The target is an HNH domain-containing protein from Ermolyevavirinae, and the sequence used here may be just one domain of it. The site is a mostly helical surface with adjoining strands and loops, where exposed hydrophobic side chains lie among charged ones. The binder is an 82-residue minibinder.

Target sequence: MDAAKRKREREKRDLGMAPSTARDRLMKKLVFSHIQSRGIVCHHCGKEMTVDTFSIEHIKPWRGEPNAAELYFDLDNVTYSHRSCNYKFTRQNGY

Starting binder: QPSSEDMLELLKLLAKVAAQFDDDIDENMSDFDAALEVANFFAPGDGDDDDGWVSKWFASFFKALVAASKTNPTARKLLRSL

Nothing here has been tested at the bench, so all structures and all effects on binding are model predictions. Each mutant is made from, and compared with, the best design so far, which I call the template. Substitutions are always in the binder.

## Mutant 1: L14F

Following L14F, predicted binding to the target is essentially unaltered. In the binder's first helix, L14 rests against the target's M27 and L30. Phenylalanine keeps both and reaches V31, but the binder's V17 loses touch with target L30, so the extra bulk may simply redistribute the packing. The template keeps leucine.

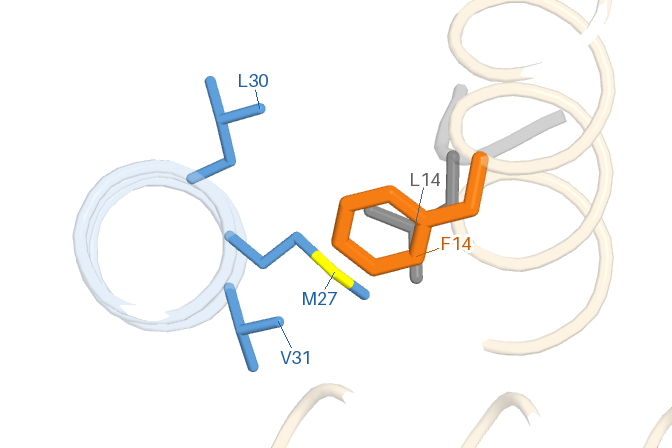
L14F beside target M27, L30 and V31, with the old side chain gray, the new one orange and target residues blue. Here and below, any dashes link polar atoms that lie close in one sampled model; the text counts only contacts that most of the models share.

## Mutant 2: E9I

The binder with E9I should bind about as avidly as the template. E9, also in helix 1, forms a salt bridge with the target's R38, whereas isoleucine finds no lasting partner. The bridge looks dispensable, perhaps because the binder's D6 also pairs with that arginine. E9 stays.

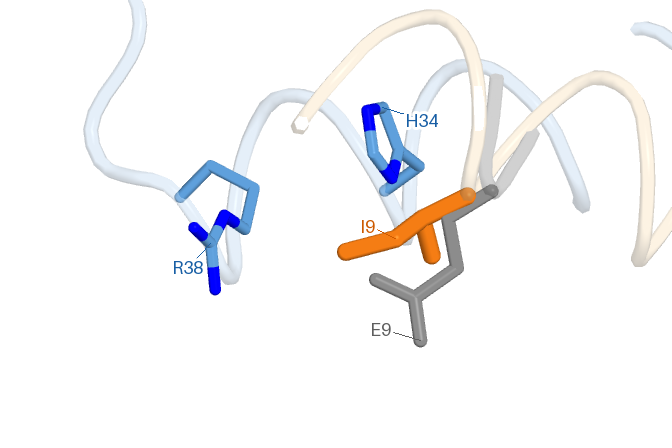
E9I with target H34 and R38.

## Mutant 3: F21Y

Against the target, the F21Y form is predicted to perform on a par with the template. This helix 1 phenylalanine only grazes the target's L26, and tyrosine makes no consistent contact. There seems to be little here for an added hydroxyl to gain or spoil, and it is not kept.

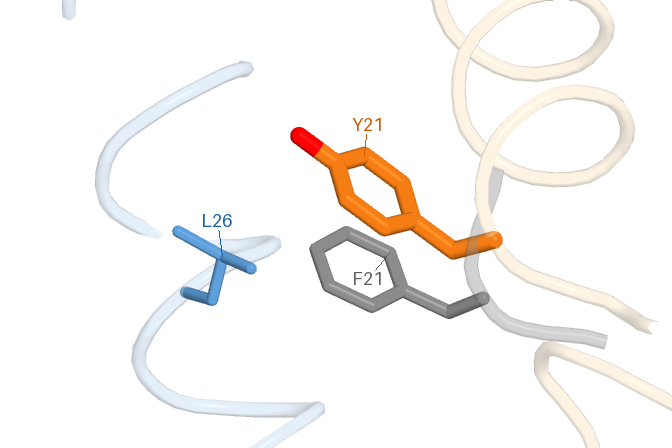
F21Y near target L26.

## Mutant 4: G52S

G52S is likely an improvement in predicted binding. Glycine, early in helix 3, hardly reaches the target's D24, while serine sits against it. Next door, the binder's D51 gains packing and a salt bridge with target R25. Meanwhile, the binder's S55 gives up part of its hold on D24, and its L14 shifts from target M27 to V31.

Serine is less flexible than glycine, so it may steady the start of the helix and position D51 for its positive partner. This mutant becomes the template.

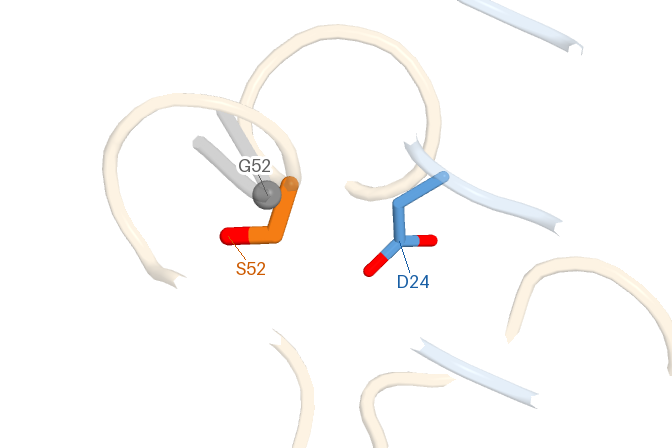
G52S next to target D24.

## Mutant 5: N72S

Applied to this binder, N72S is predicted to be neutral for binding. N72, in the loop before helix 4, hydrogen-bonds to the target's E70. The shorter serine loses that bond and merely brushes target A69, while the binder's L13 picks up target L30. The bond appears to count for little, and the template is unchanged.

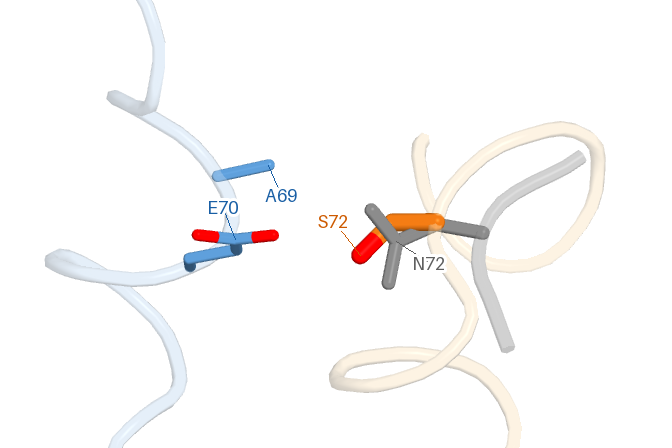
N72S with target A69 and E70.

## Mutant 6: E9D, F61Y and T74N

If E9D, F61Y and T74N are engineered in together, the target is expected to find the binder much the same partner. Each replacement takes over its predecessor's job. D9 bridges to target R38, Y61 in helix 3 lies against target Y72 and F73, and N74 in helix 4 hydrogen-bonds to target E70, with some added packing. None is carried forward.

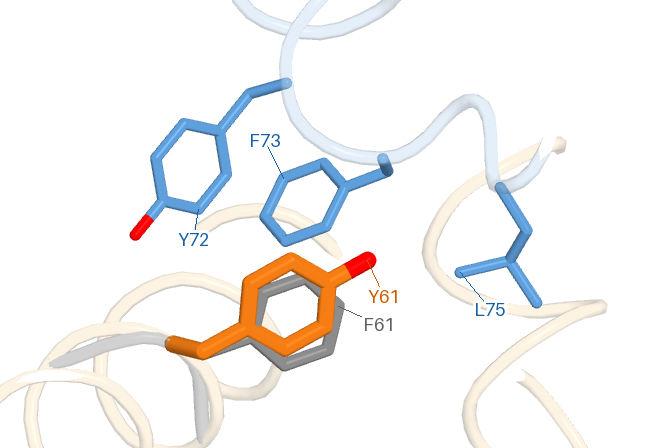
F61Y with target Y72, F73 and L75.

## Mutant 7: F61M

With F61M, modelled binding is about what it was. Phenylalanine contacts the target's aromatic pair, Y72 and F73, while methionine holds only Y72. Elsewhere, binder D23 gains a salt bridge with target K7. Taken with the tyrosine variant, this suggests that position 61 accepts various large, mostly nonpolar side chains. F61 remains.

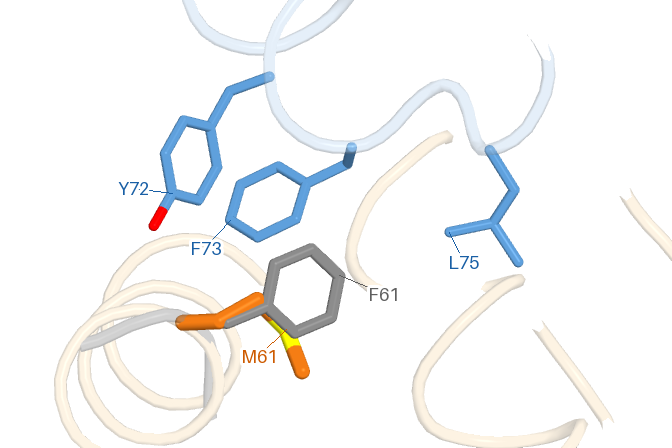
F61M with target Y72, F73 and L75.

## Mutant 8: T74N

The binder with T74N alone should bind as avidly as the template. Threonine's hydrogen bond to the target's E70 gives way to a glancing contact, and a salt bridge appears between binder D50 and target R83. As at position 72, a bond to E70 seems expendable, possibly because water competes well for it. The substitution is dropped.

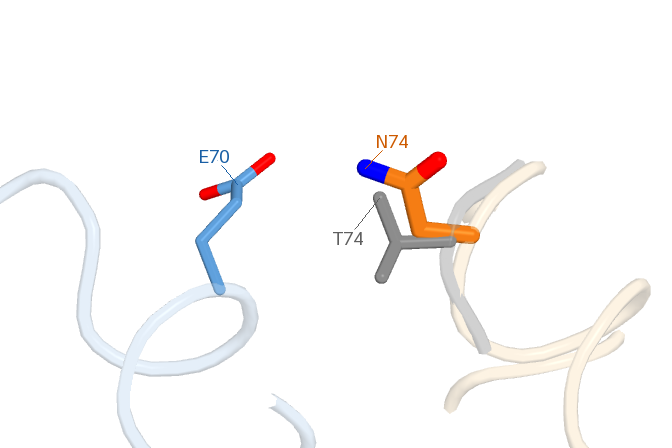
T74N beside target E70.

## Mutant 9: L65F

The L65F form is predicted to perform worse against the target than the template. Both side chains lie against the target's F73 from helix 3, and no other contact changes, so the contacts don't explain the loss. One possibility is that a rigid ring fits poorly among the other binder residues gathered around F73. Leucine stays.

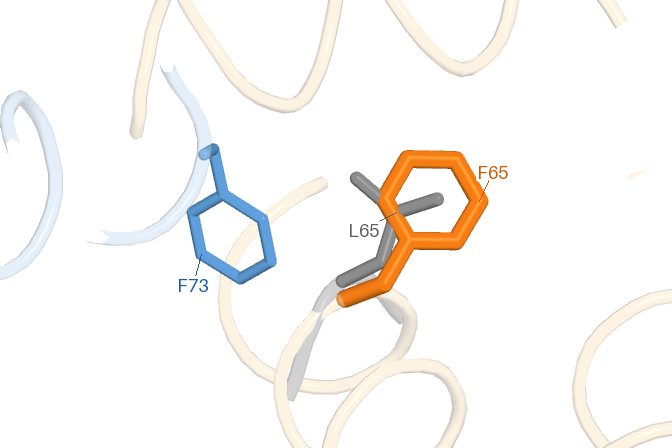
L65F against target F73.

## Mutant 10: E9D, F41W and T74N

Combining E9D, F41W and T74N is likely a wash for predicted binding. In helix 2, F41 lies along the target's R23 and hydrogen-bonds to it through the backbone. The larger tryptophan does both and extends to target M27. D9 keeps the bridge to target R38, N74 has no regular partner, and binder D23 pairs with target K7. Gains and losses could be cancelling, and the set is not kept.

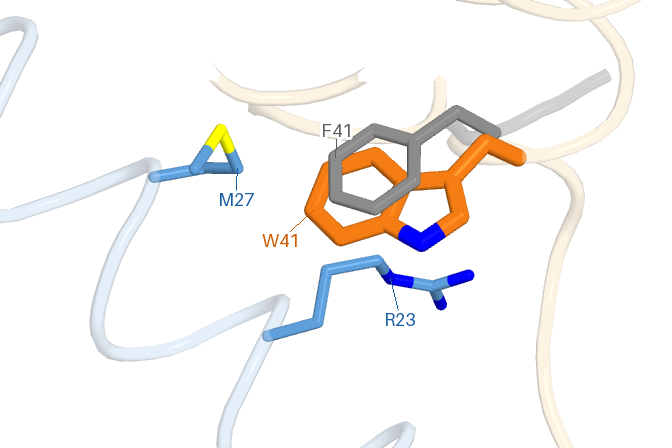
F41W with target R23 and M27.

## Mutant 11: S60D

S60D is predicted to be neutral for binding the target. Serine and aspartate alike only skim the target's Y72 from helix 3, so the new charge is probably left mostly in solvent. Binder D50 again pairs with target R83, with no evident benefit. The template keeps serine.

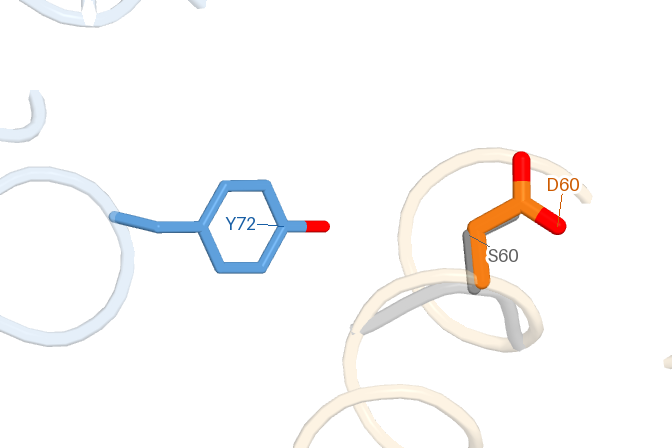
S60D near target Y72.

## Mutant 12: M7N, F41W and W57F

With M7N, F41W and W57F built in, the target should find the binder a tighter partner. M7, in helix 1, makes nonpolar contact with the target's L75, V78 and Y80. Asparagine still nestles against L75 and V78, but now hydrogen-bonds to their backbone and to Y80. W41 again adds target M27. In helix 3, the smaller F57 keeps target I56 and lets go of V78, while binder A64 loses target Y72.

An amide can both donate and accept hydrogen bonds, which suits exposed backbone and makes N7 an attractive explanation. Still, none of these substitutions is tried alone, and the earlier neutral result with F41W came in different company, so the credit belongs to the set. All three enter the template.

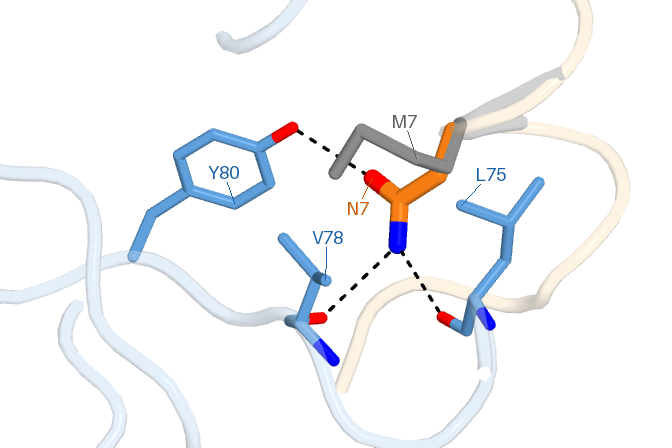
M7N with target L75, V78 and Y80.

## Mutant 13: W53D

Following W53D, predicted binding is reduced. From helix 3, tryptophan spreads across the target's strand residues F54, S55 and I56. Aspartate gives up that surface for a salt bridge with target R83. Binder D46 also pairs with target R8, while binder D51 replaces D49 as the like charge close to target D24. The new ion pairs apparently cannot repay the loss of a broad ring that shields the strand from water. W53 is retained.

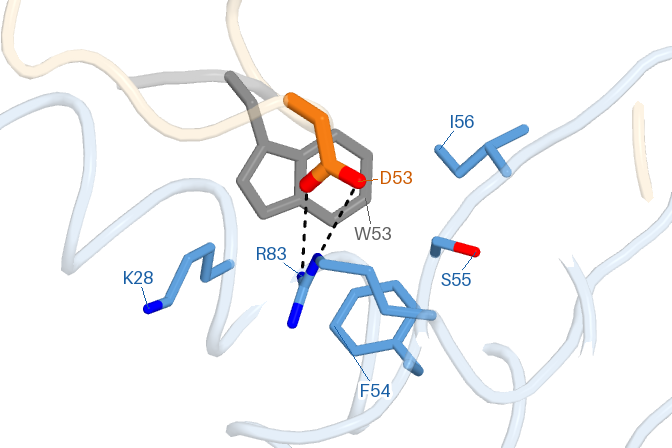
W53D among target K28, F54, S55, I56 and R83.

## Mutant 14: P44E

The binder with P44E should bind more avidly than the template. Proline, in the loop after helix 2, scarcely meets the target's R23. E44 hydrogen-bonds to that arginine through its backbone, as binder A43 loses its own such bond. Binder L13 also takes over from V17 at target L30.

Removing proline's ring may let the loop settle better around R23. A negative charge could suit this basic neighborhood too, although no salt bridge from E44 is seen. This is the new template.

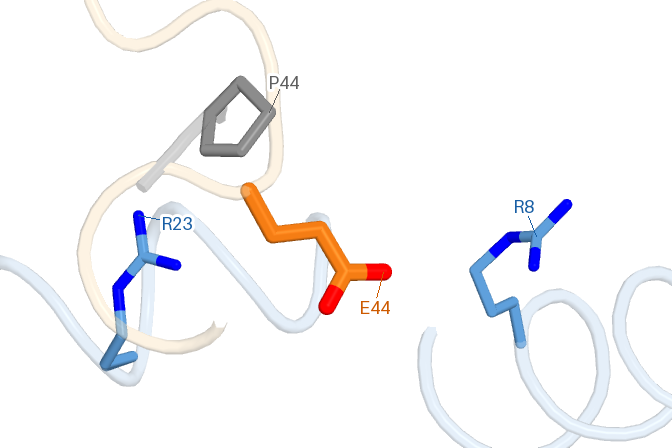
P44E with target R8 and R23.

## Mutant 15: N72S

On the updated template, the N72S form is again predicted to perform on a par with its parent. This time serine preserves the hydrogen bond to the target's E70. Binder T74 gains packing with target E70 and F73, while binder A64 loses F73. Serine is neutral with or without the bond, which again suggests that the bond matters little. N72 stays.

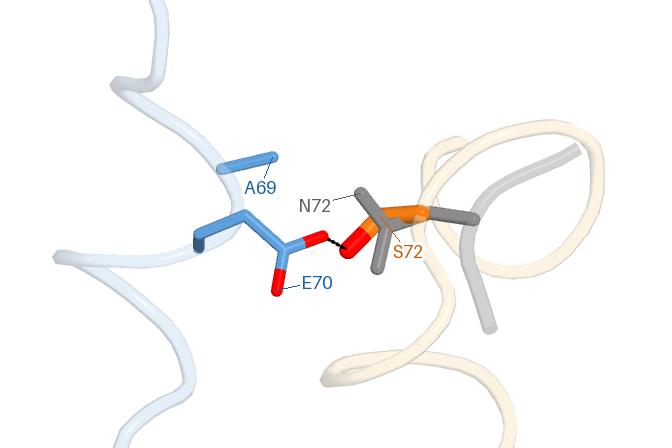
N72S with target A69 and E70.

## Mutant 16: F42Q

F42Q is likely a setback for predicted binding. In helix 2, F42 leans on the target's M27 and hydrogen-bonds to target R23 through its backbone. Glutamine maintains no contact, and binder E44 loses its bond to R23 too, although binder L14 moves onto M27 and F21 onto R23. Since backbone bonds vanish along with the ring, phenylalanine probably helps hold this whole segment in place. The template keeps it.

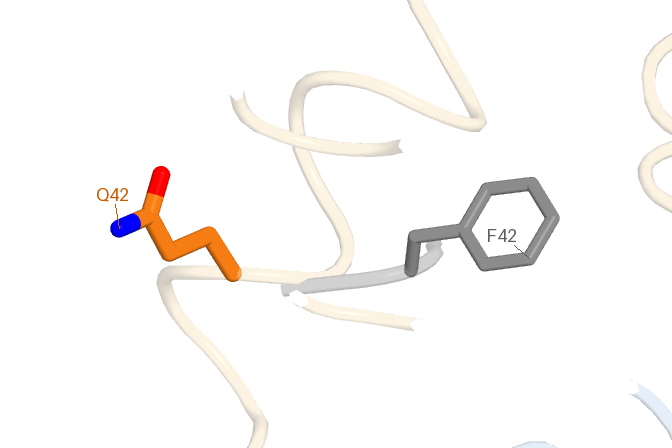
F42Q, with the old binder overlaid on the new pose and no target residue near enough to draw.

## Mutant 17: A64G

Applied to this binder, A64G is predicted to make little difference to binding. Alanine's methyl group touches the target's F73 from helix 3, and glycine all but loses that contact. Binder N72 and S4 shed hydrogen bonds to target E70 and D76, respectively, while binder T74 settles against E70. The methyl seems a minor part of the cover over F73, and the template is unchanged.

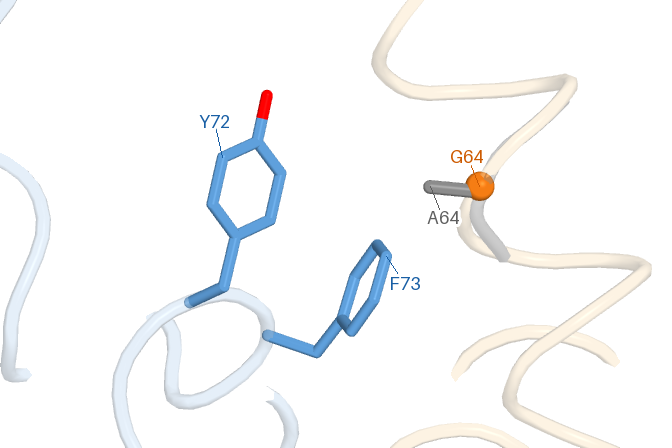
A64G with target Y72 and F73.

## Mutant 18: S4A

If S4A is engineered in, the target is expected to find the binder an unchanged partner. At the start of helix 1, either residue rests on the target's L75 and hydrogen-bonds to target D76 through its own backbone. Neither contact needs a hydroxyl, which plausibly explains the tolerance. S4 is kept.

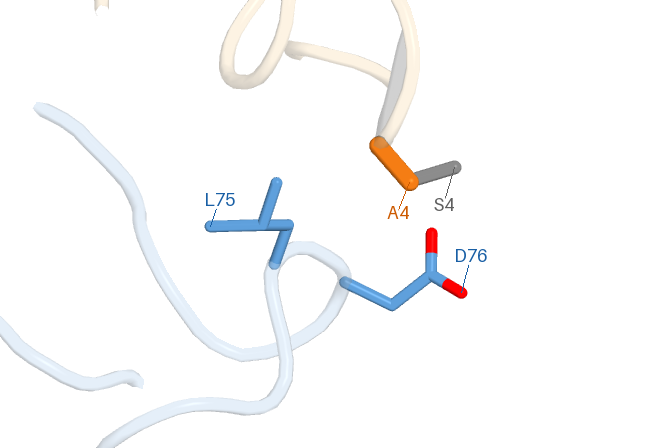
S4A with target L75 and D76.

## The overall best

The best design is mutant 14, which carries M7N, F41W, P44E, G52S and W57F. It is predicted to bind far better than the starting design, and its interface is modelled with confidence.

Final binder: QPSSEDNLELLKLLAKVAAQFDDDIDENMSDFDAALEVANWFAEGDGDDDDSWVSKFFASFFKALVAASKTNPTARKLLRSL

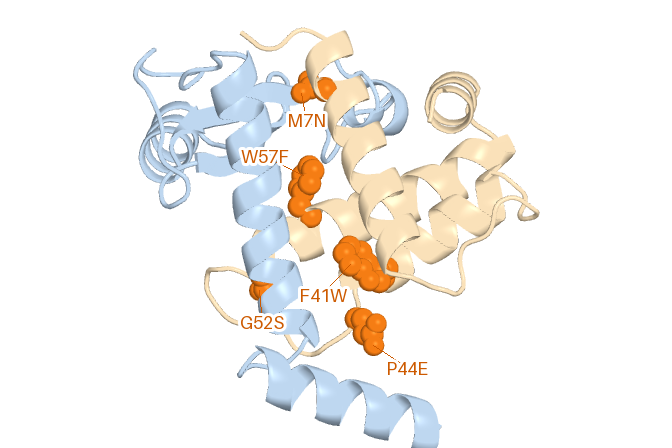
The final complex, with the target pale blue, the binder pale orange and side chains that differ from the start as orange spheres.

## What this target wants from a binder

The predictions favor broad hydrophobic coverage. Binder W53 covers the target's F54 to I56, and binder F42 covers target M27, and the polar replacements tried at these positions weaken predicted binding. Binder L10, L13, L14, V17 and V54 line the target helix from M27 to H34. Binder F61, L65, A68 and L78 gather around target F73, where position 61 tolerates methionine or tyrosine but position 65 prefers leucine to phenylalanine.

The favored polar contacts often involve backbone. Binder N7 bonds to the main chain of target L75 and V78, a gain seen only together with W41 and F57. Binder residues 41, 42 and 44 hold target R23 through their own backbone, with glutamate preferred to proline at 44. Serine is preferred to glycine at 52, beside a D51 that pairs with target R25 and K28 in the final model.

The models give little reason to chase hydrogen bonds to target E70 or a salt bridge from binder position 9. Above all, they argue against trading an aromatic anchor for a polar side chain, even one that gains a salt bridge.